# Minibinder mutations against a Labrys thermonuclease family protein

The starting design was a 69-residue minibinder with two helices joined by a loop, modelled against a thermonuclease family protein from Labrys.

Target sequence: MIKPVTILLLAATALVAPSWAKVRTMPPRTDVVEGFELRVIDGDTVALGDVRLRIENIDAPETGHASCWYEKQLGQASADILAEFLVGQRVTIRYIGRIDRYDRPLVRIANRVGDVGEQMVKARAALPWAYGAKAKAWRKAQWCGGK

Starting binder: QLTEEEEQMEFHLRAQISILKYLLKKAEKASESGSSSSYASSLTPSEIEELKEMLERFEEELKELEKKQ

Predicted structure:
Amino acid sequence: MIKPVTILLLAATALVAPSWAKVRTMPPRTDVVEGFELRVIDGDTVALGDVRLRIENIDAPETGHASCWYEKQLGQASADILAEFLVGQRVTIRYIGRIDRYDRPLVRIANRVGDVGEQMVKARAALPWAYGAKAKAWRKAQWCGGK
Amino acid sequence: QLTEEEEQMEFHLRAQISILKYLLKKAEKASESGSSSSYASSLTPSEIEELKEMLERFEEELKELEKKQ
């Protein structure tokens, strides 16, 4: 007396998600470092060792990927201003739990006064970050003097 | 009152003006002290003049937006 065993095969439908739909994550955490341990890349990007960290609440002119000479000058000056908020003090790095498409963990950085991204905006050294490719393209065009 | 696009333009103008003033001040200090430790010390006199002209233009544009408030 042999009964047929029905094996229910769950067909795994492999959906190929668009690259923009892949959300890369990491466990949220907090680091406390000395400001000199951070290398400033531009006004919204720092490096801790070999890892580039993106300050998630601001948008600053580029340095290495600047679209024009003028943007590069603004980017280097914006980076200098960011460095002034970090120098000579301990800072808190809060990893929010997301990694962008360029492999940079998204972070908030705080100094003795508070959130450094907010301080950059208040100092007019960066813009508040705005969602969307259209907003990003508009900001990029304006850095080159509206040209 | 300003439109949303004009508000973003105002934010952008204020950022450019602020960063330009910072940059030009650093360039002036580097010239006076003879220090070459900042990036701003590598700007030529012609480049500095171009930046000053841009600053004047942006300050005029900001003044026009301020008239609408």
């Amino acid at each position: 007396m042999i009964k047929p065993v029905t094996i229910l095969l769950l067909a795994a439908t492999a959906l190929v998600a668009p690259s923009w739909a892949k959300v890369r994550t990491m466990p949220p955490r907090t680091d406390v470092v000395e400001g000199f341990e951070l290398r400033v890349i531009d006004g919204d990007t720092v490096a801790l060792g070999d890892v580039r960290l993106r300050i998630e609440n601001i948008d600053a002119p580029e340095t290495g990927h600047a679209s024009c000479w003028y943007e590069k000058q603004l980017g280097q000056a914006s980076a200098d201003i960011l460095a002034e908020f970090l120098v000579g003090q301990r800072v808190t790095i809060r990893y929010i739990g997301r990694i962008d498409r360029y492999d940079r963990p998204l972070v908030r950085i705080a100094n003795r006064v508070g959130d450094v991204g907010e301080q950059m905006v208040k100092a007019r050294a960066a813009l508040p970050w705005a969602y969307g490719a259209k907003a990003k393209a508009w900001r990029k065009a304006q850095w080159c003097g509206g040209k | 009152q300003l439109t949303e696009e004009e508000e973003q333009m105002e934010f952008h103008l204020r950022a450019q003006i602020s960063i330009l003033k910072y940059l030009l001040k650093k360039a002036e200090k580097a010239s006076e002290s003879g220090s070459s430790s900042s990036y701003a010390s590598s700007l030529t006199p012609s480049e500095i003049e171009e930046l000053k002209e841009m600053l004047e233009r942006f300050e005029e544009e900001l003044k026009e937006l301020e008239k609408k408030q």

Binder helix 1 made most of the contacts, running from target W138 and W143, past the R124–L127 loop, to the helical surface around L74 and I81. Helix 2 rested on target W69 and Y70. All structures and outcomes here were computed, and none was measured in a lab. Each candidate was compared with the baseline, the best design up to that point.

## Q8I+L20A+L23N+Y39F

Q8I+L20A+L23N+Y39F was predicted to be severely damaging. Binder Q8, L20, L23 and Y39 had touched target W138, Y70/L74, Q73 and Q76, respectively. The candidate could not be placed reliably. Losing two hydrophobic leucines from helix 1 may have contributed.

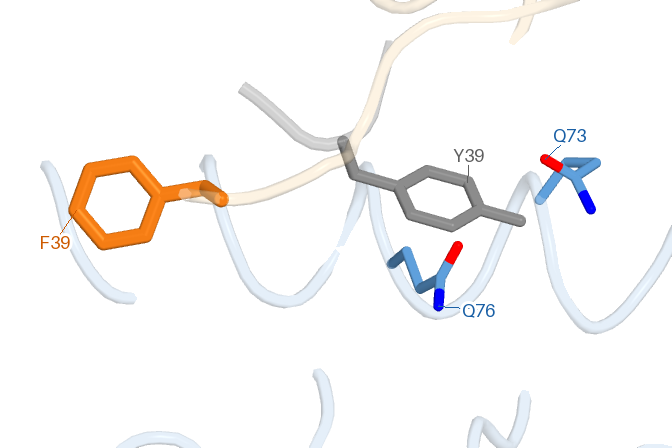
Y39F overlaid on the earlier pose near target Q73 and Q76, with the old side chain gray, the new one orange and target residues blue. In every panel, a dashed line is a polar contact in that particular model; the discussion ignores those that don't recur across predictions.

## L20F+E47R

Predicted binding was far weaker with L20F+E47R, and the pose was again uncertain. Phenylalanine may have been too bulky for the spot against target Y70 and L74, but the charge reversal beside target W69 could also have mattered.

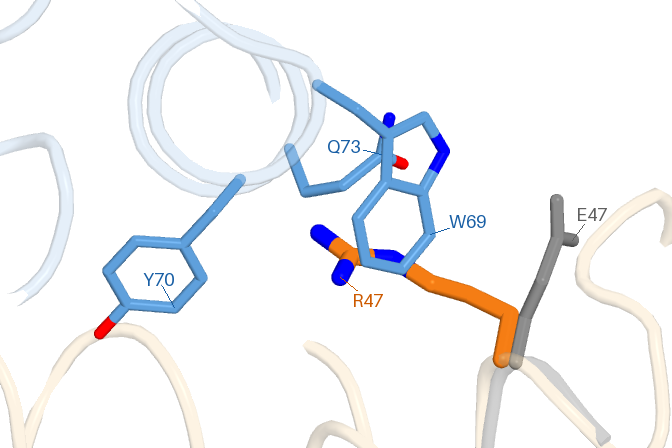
E47R overlaid on the earlier pose near target W69, Y70 and Q73.

## L20Q+Y39T+L43F+R57A

L20Q+Y39T+L43F+R57A was computed to be highly unfavorable, with no dependable binding mode. Binder L43 and R57 had only grazed the target, whereas L20 and Y39 had rested against it. Replacing L20 was common to all three candidates so far, suggesting that leucine suited target Y70 and L74.

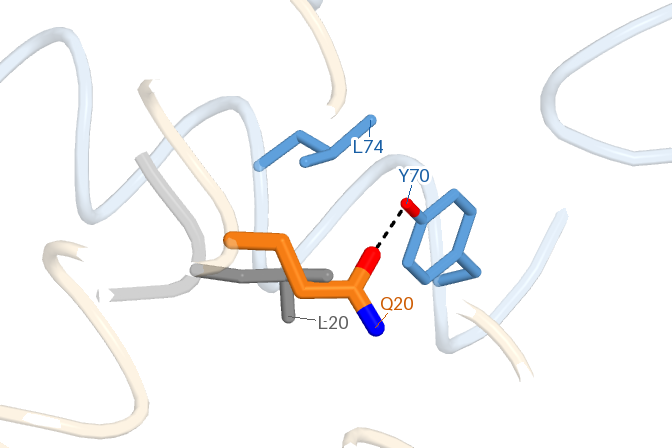
L20Q beside target Y70 and L74.

## A15V+Q16M+S18N+Y39K

A15V+Q16M+S18N+Y39K was expected to reduce affinity sharply. Binder V15 gained packing on the R124–L127 loop, and N18 hydrogen-bonded to its backbone. However, M16 lost contact with target L74 and the hydrogen bond to Y70, while K39 left target Q76. These losses may have outweighed the gains.

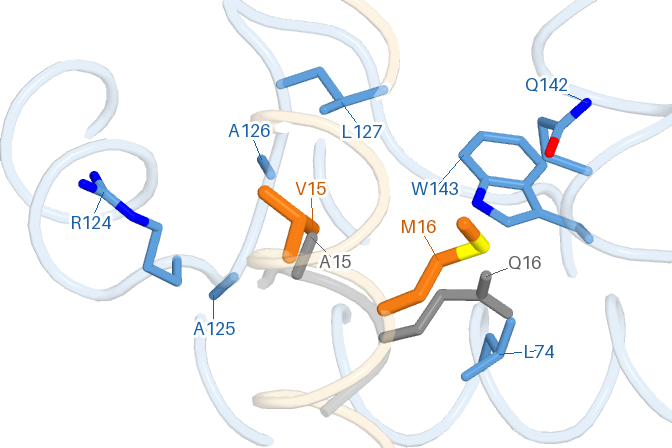
Q16M and A15V near target L74, R124–L127 and W143.

## M54L+F58Y

M54L+F58Y was predicted to be tolerated, leaving the baseline unchanged. Both helix 2 positions still covered target Y70, although contact with G145 was lost. That ring apparently accepted different nonpolar or aromatic partners.

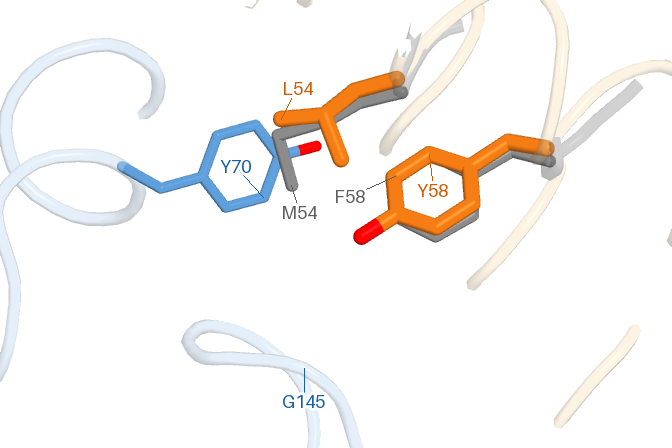
F58Y and M54L near target Y70 and G145.

## Y22A+E47Q

With Y22A+E47Q, predicted binding was weaker. Binder Y22 had lain across target D80, I81 and E84, hydrogen-bonding to E84; alanine only brushed I81. Binder Q47 still touched target W69, so the missing tyrosine was the likelier cause.

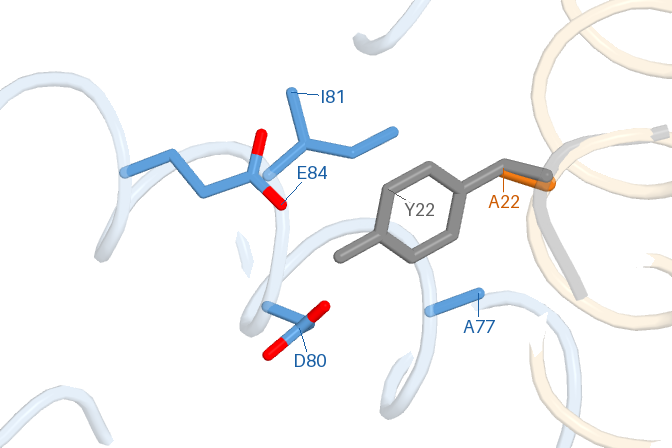
Y22A near target A77, D80, I81 and E84.

## R14Q+I19L

R14Q+I19L was expected to enhance affinity and became the baseline. Binder R14 had placed a positive charge beside target R124; glutamine replaced that likely repulsion with a hydrogen bond. In the same helix, L19 kept isoleucine's contacts with target L74 and A125 and added A77 and S78, suggesting a snugger fit. Either mutation could have driven the gain.

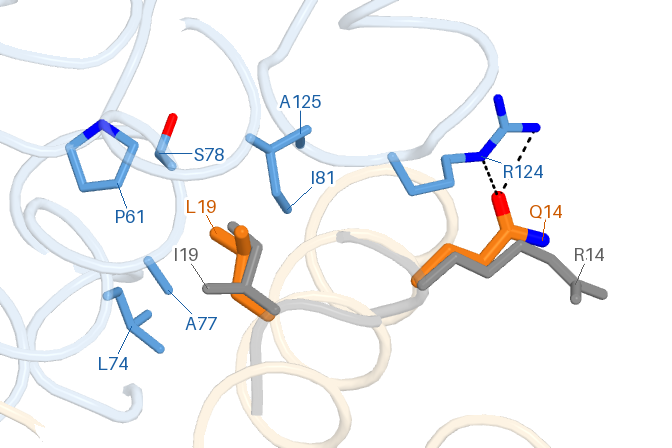
I19L and R14Q near target L74, A77, S78, R124 and A125.

## Q16S+E47R

Q16S+E47R was predicted to be neutral and was not kept. Binder S16 traded the hydrogen bond with target Y70 for one with W143, perhaps compensating. Binder R47 still lay on target W69, which pointed to L20F as the more probable problem in L20F+E47R.

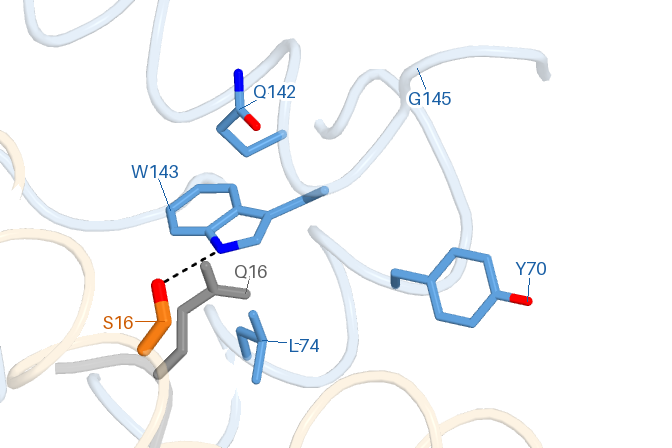
Q16S near target Y70, L74 and W143.

## A15V+Q16Y+L19I+L43V

A15V+Q16Y+L19I+L43V was predicted to be strongly deleterious. Binder V15 reached the target loop and V43 stayed peripheral, but I19 gave up target A77 and S78, and Y16 lost the bond to target Y70. The binder shifted, pulling its H12 off target Q142 and W143, possibly to accommodate the larger tyrosine.

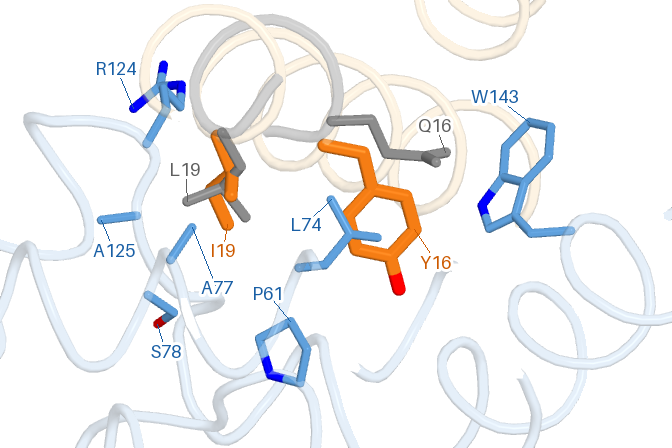
L19I and Q16Y near target L74, A77, S78 and W143.

## Q14P+L19F+Y22H+E49K

Q14P+L19F+Y22H+E49K was computed to be very unfavorable and yielded no trustworthy pose. It altered the binder's partners for target R124, L74 and E84, plus the noncontacting E49. Proline tends to break helices, so Q14P may have disrupted the main binding helix.

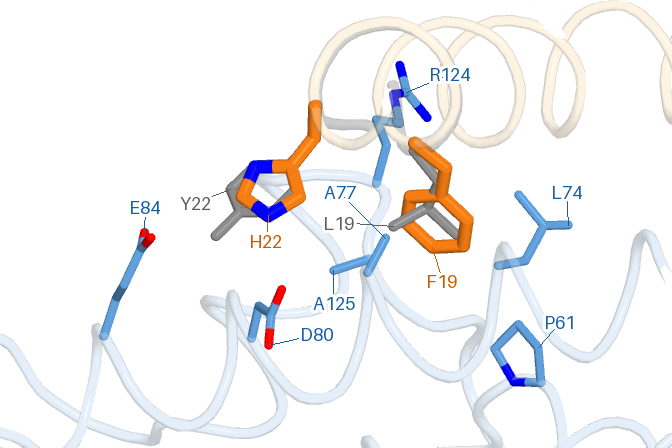
L19F and Y22H near target L74, A77, D80 and E84.

## A15G+R57W

Predicted binding fell steeply with A15G+R57W. Binder A15 had touched target W143, whereas glycine only skimmed R124, and binder W57 found no lasting partner. Removing the methyl group probably left a gap and loosened helix 1, whose Q8 also left target W138.

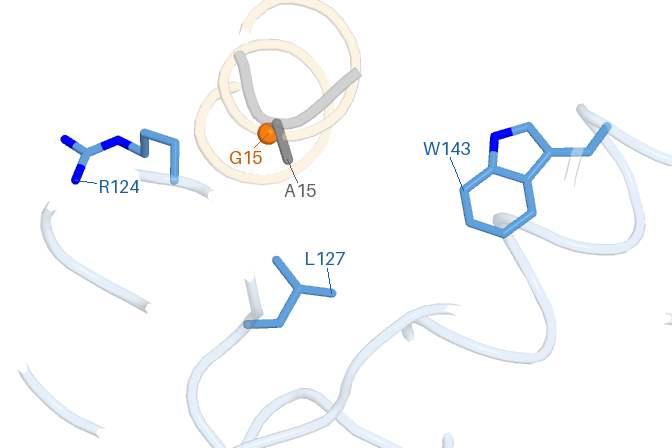
A15G near target R124, L127 and W143.

## Y39I+E47Q+L51Y+R57V

Y39I+E47Q+L51Y+R57V was predicted to be tolerated, and the baseline stood. Binder I39 kept target Q76 but lost the hydrogen bond to D80. Binder Y51 held target Y70, while Q47 and Y51 largely released W69, and V57 made no stable contact. These outlying contacts appeared dispensable, though a new bond from binder S18 to the R124 backbone may have offset them.

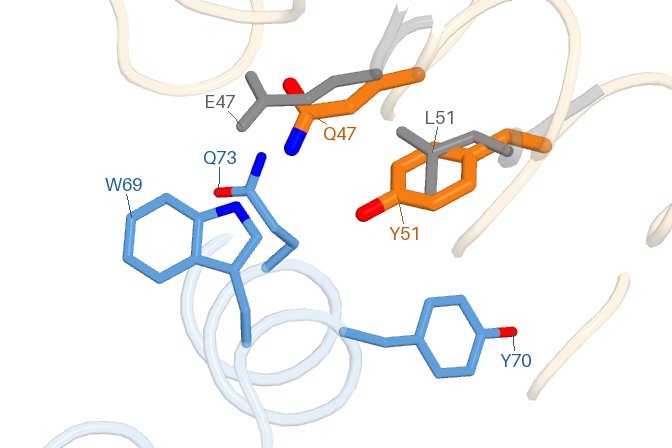
L51Y and E47Q near target W69, Y70 and Q73.

## H12N+A15V+A40V+M54F

H12N+A15V+A40V+M54F was predicted to be advantageous and was carried forward. Binder V15 nestled against target R124, A126 and L127, and S18 gained a hydrogen bond to the R124 backbone. Binder N12 kept only target Q142, F54 stayed on target Y70, and V40 remained off the interface. Closer packing on the loop was a plausible cause, but A15V had also appeared in two much poorer candidates, so its benefit was unproven.

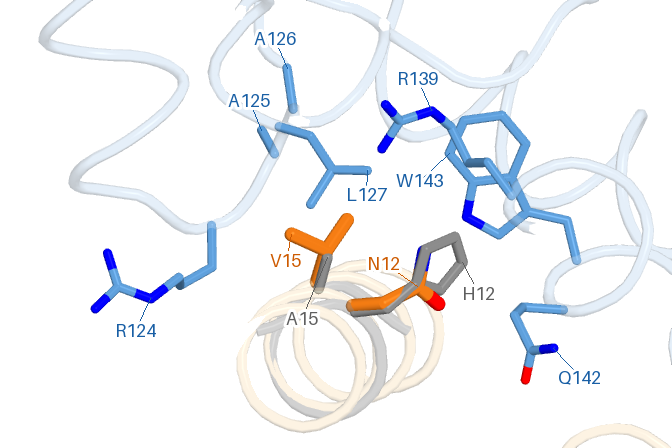
H12N and A15V near target R124, A126, L127, Q142 and W143.

## F11M+V15N+L23F+E47D

F11M+V15N+L23F+E47D was expected to reduce affinity greatly. Binder M11 lost phenylalanine's contacts with target V121, R124 and L127, and F23 lost target A77; D47 stayed on target W69. Binder N15 hydrogen-bonded to the R124 backbone, which seemingly could not make up for the lost hydrophobic cover.

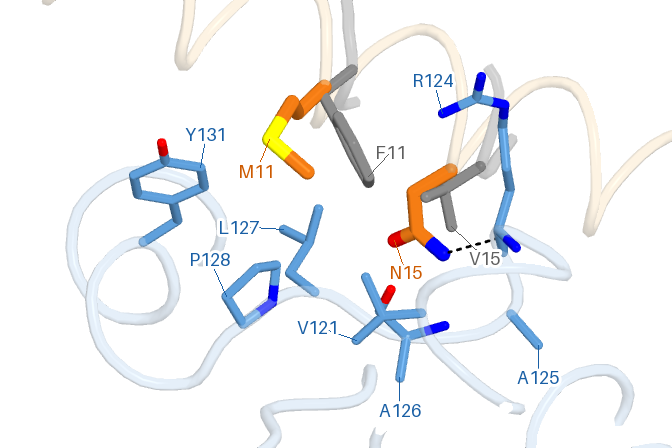
V15N and F11M near target V121, R124, L127, P128 and Y131.

## Q16M+S18N

Q16M+S18N was computed to be unfavorable. Binder N18 preserved serine's hydrogen bonds to the target backbone, while M16 kept target L74 and W143 but could not bond to Y70. Losing that polar contact was the simplest explanation, although the two mutations were never separated.

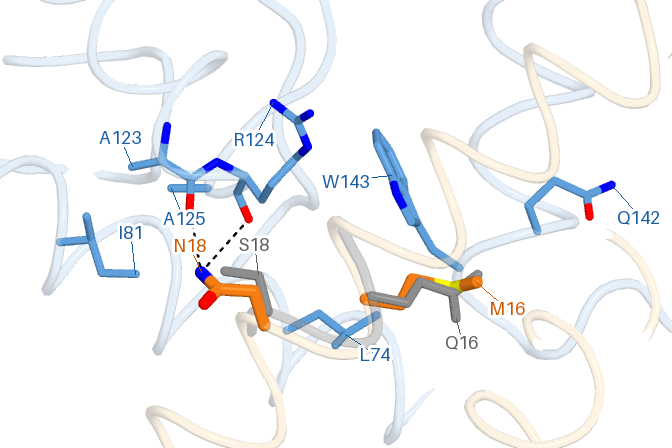
Q16M and S18N near target L74, A123, R124 and W143.

## S18D+L19Y

S18D+L19Y was predicted to be highly damaging. Binder D18 formed a salt bridge with target R124 but lost both backbone hydrogen bonds, probably because aspartate cannot donate them. Binder Y19 added target P61 and a bond to the A125 backbone, yet its bulk may have displaced helix 1: binder Q14 and Q16 lost their bonds to target R124 and Y70.

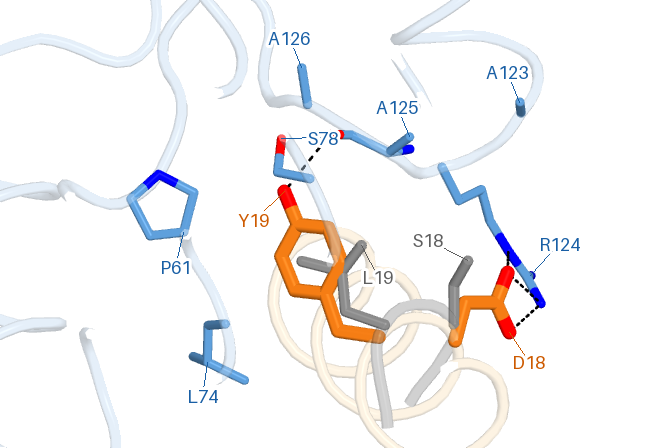
L19Y and S18D near target P61, L74, A123, R124 and A125.

## The best design and what the predictions favor

The best design carried H12N+R14Q+A15V+I19L+A40V+M54F. Its modelled interface was confident, and its predicted binding was much stronger than the starting design's.

Final binder: QLTEEEEQMEFNLQVQISLLKYLLKKAEKASESGSSSSYVSSLTPSEIEELKEFLERFEEELKELEKKQ

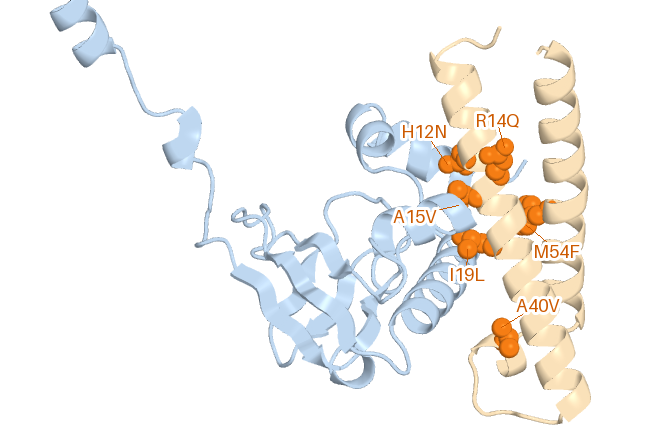
The final complex, with the target pale blue, the binder pale orange and side chains that differ from the start as orange spheres.

Binder helix 1 carried the interface, though mutations came in groups and individual preferences remain inferences. The predictions favored hydrophobic F11 and V15 on the target's R124–L127 loop, leucines at 19 and 20 around target L74, and Y22 reaching target E84. Among polar binder residues, they favored neutral Q14 beside target R124, S18 bonding to the loop backbone, and a hydrogen-bonding glutamine or serine at 16. Helix 2 was more permissive, accepting varied hydrophobic or aromatic residues at 51, 54 and 58 over target Y70.

The predictions argued against proline or glycine in helix 1, aromatic residues at 16, 19 or 20, shrinking L20 or Y22, positive charge at 14, and trading the backbone bonds at 18 for a salt bridge.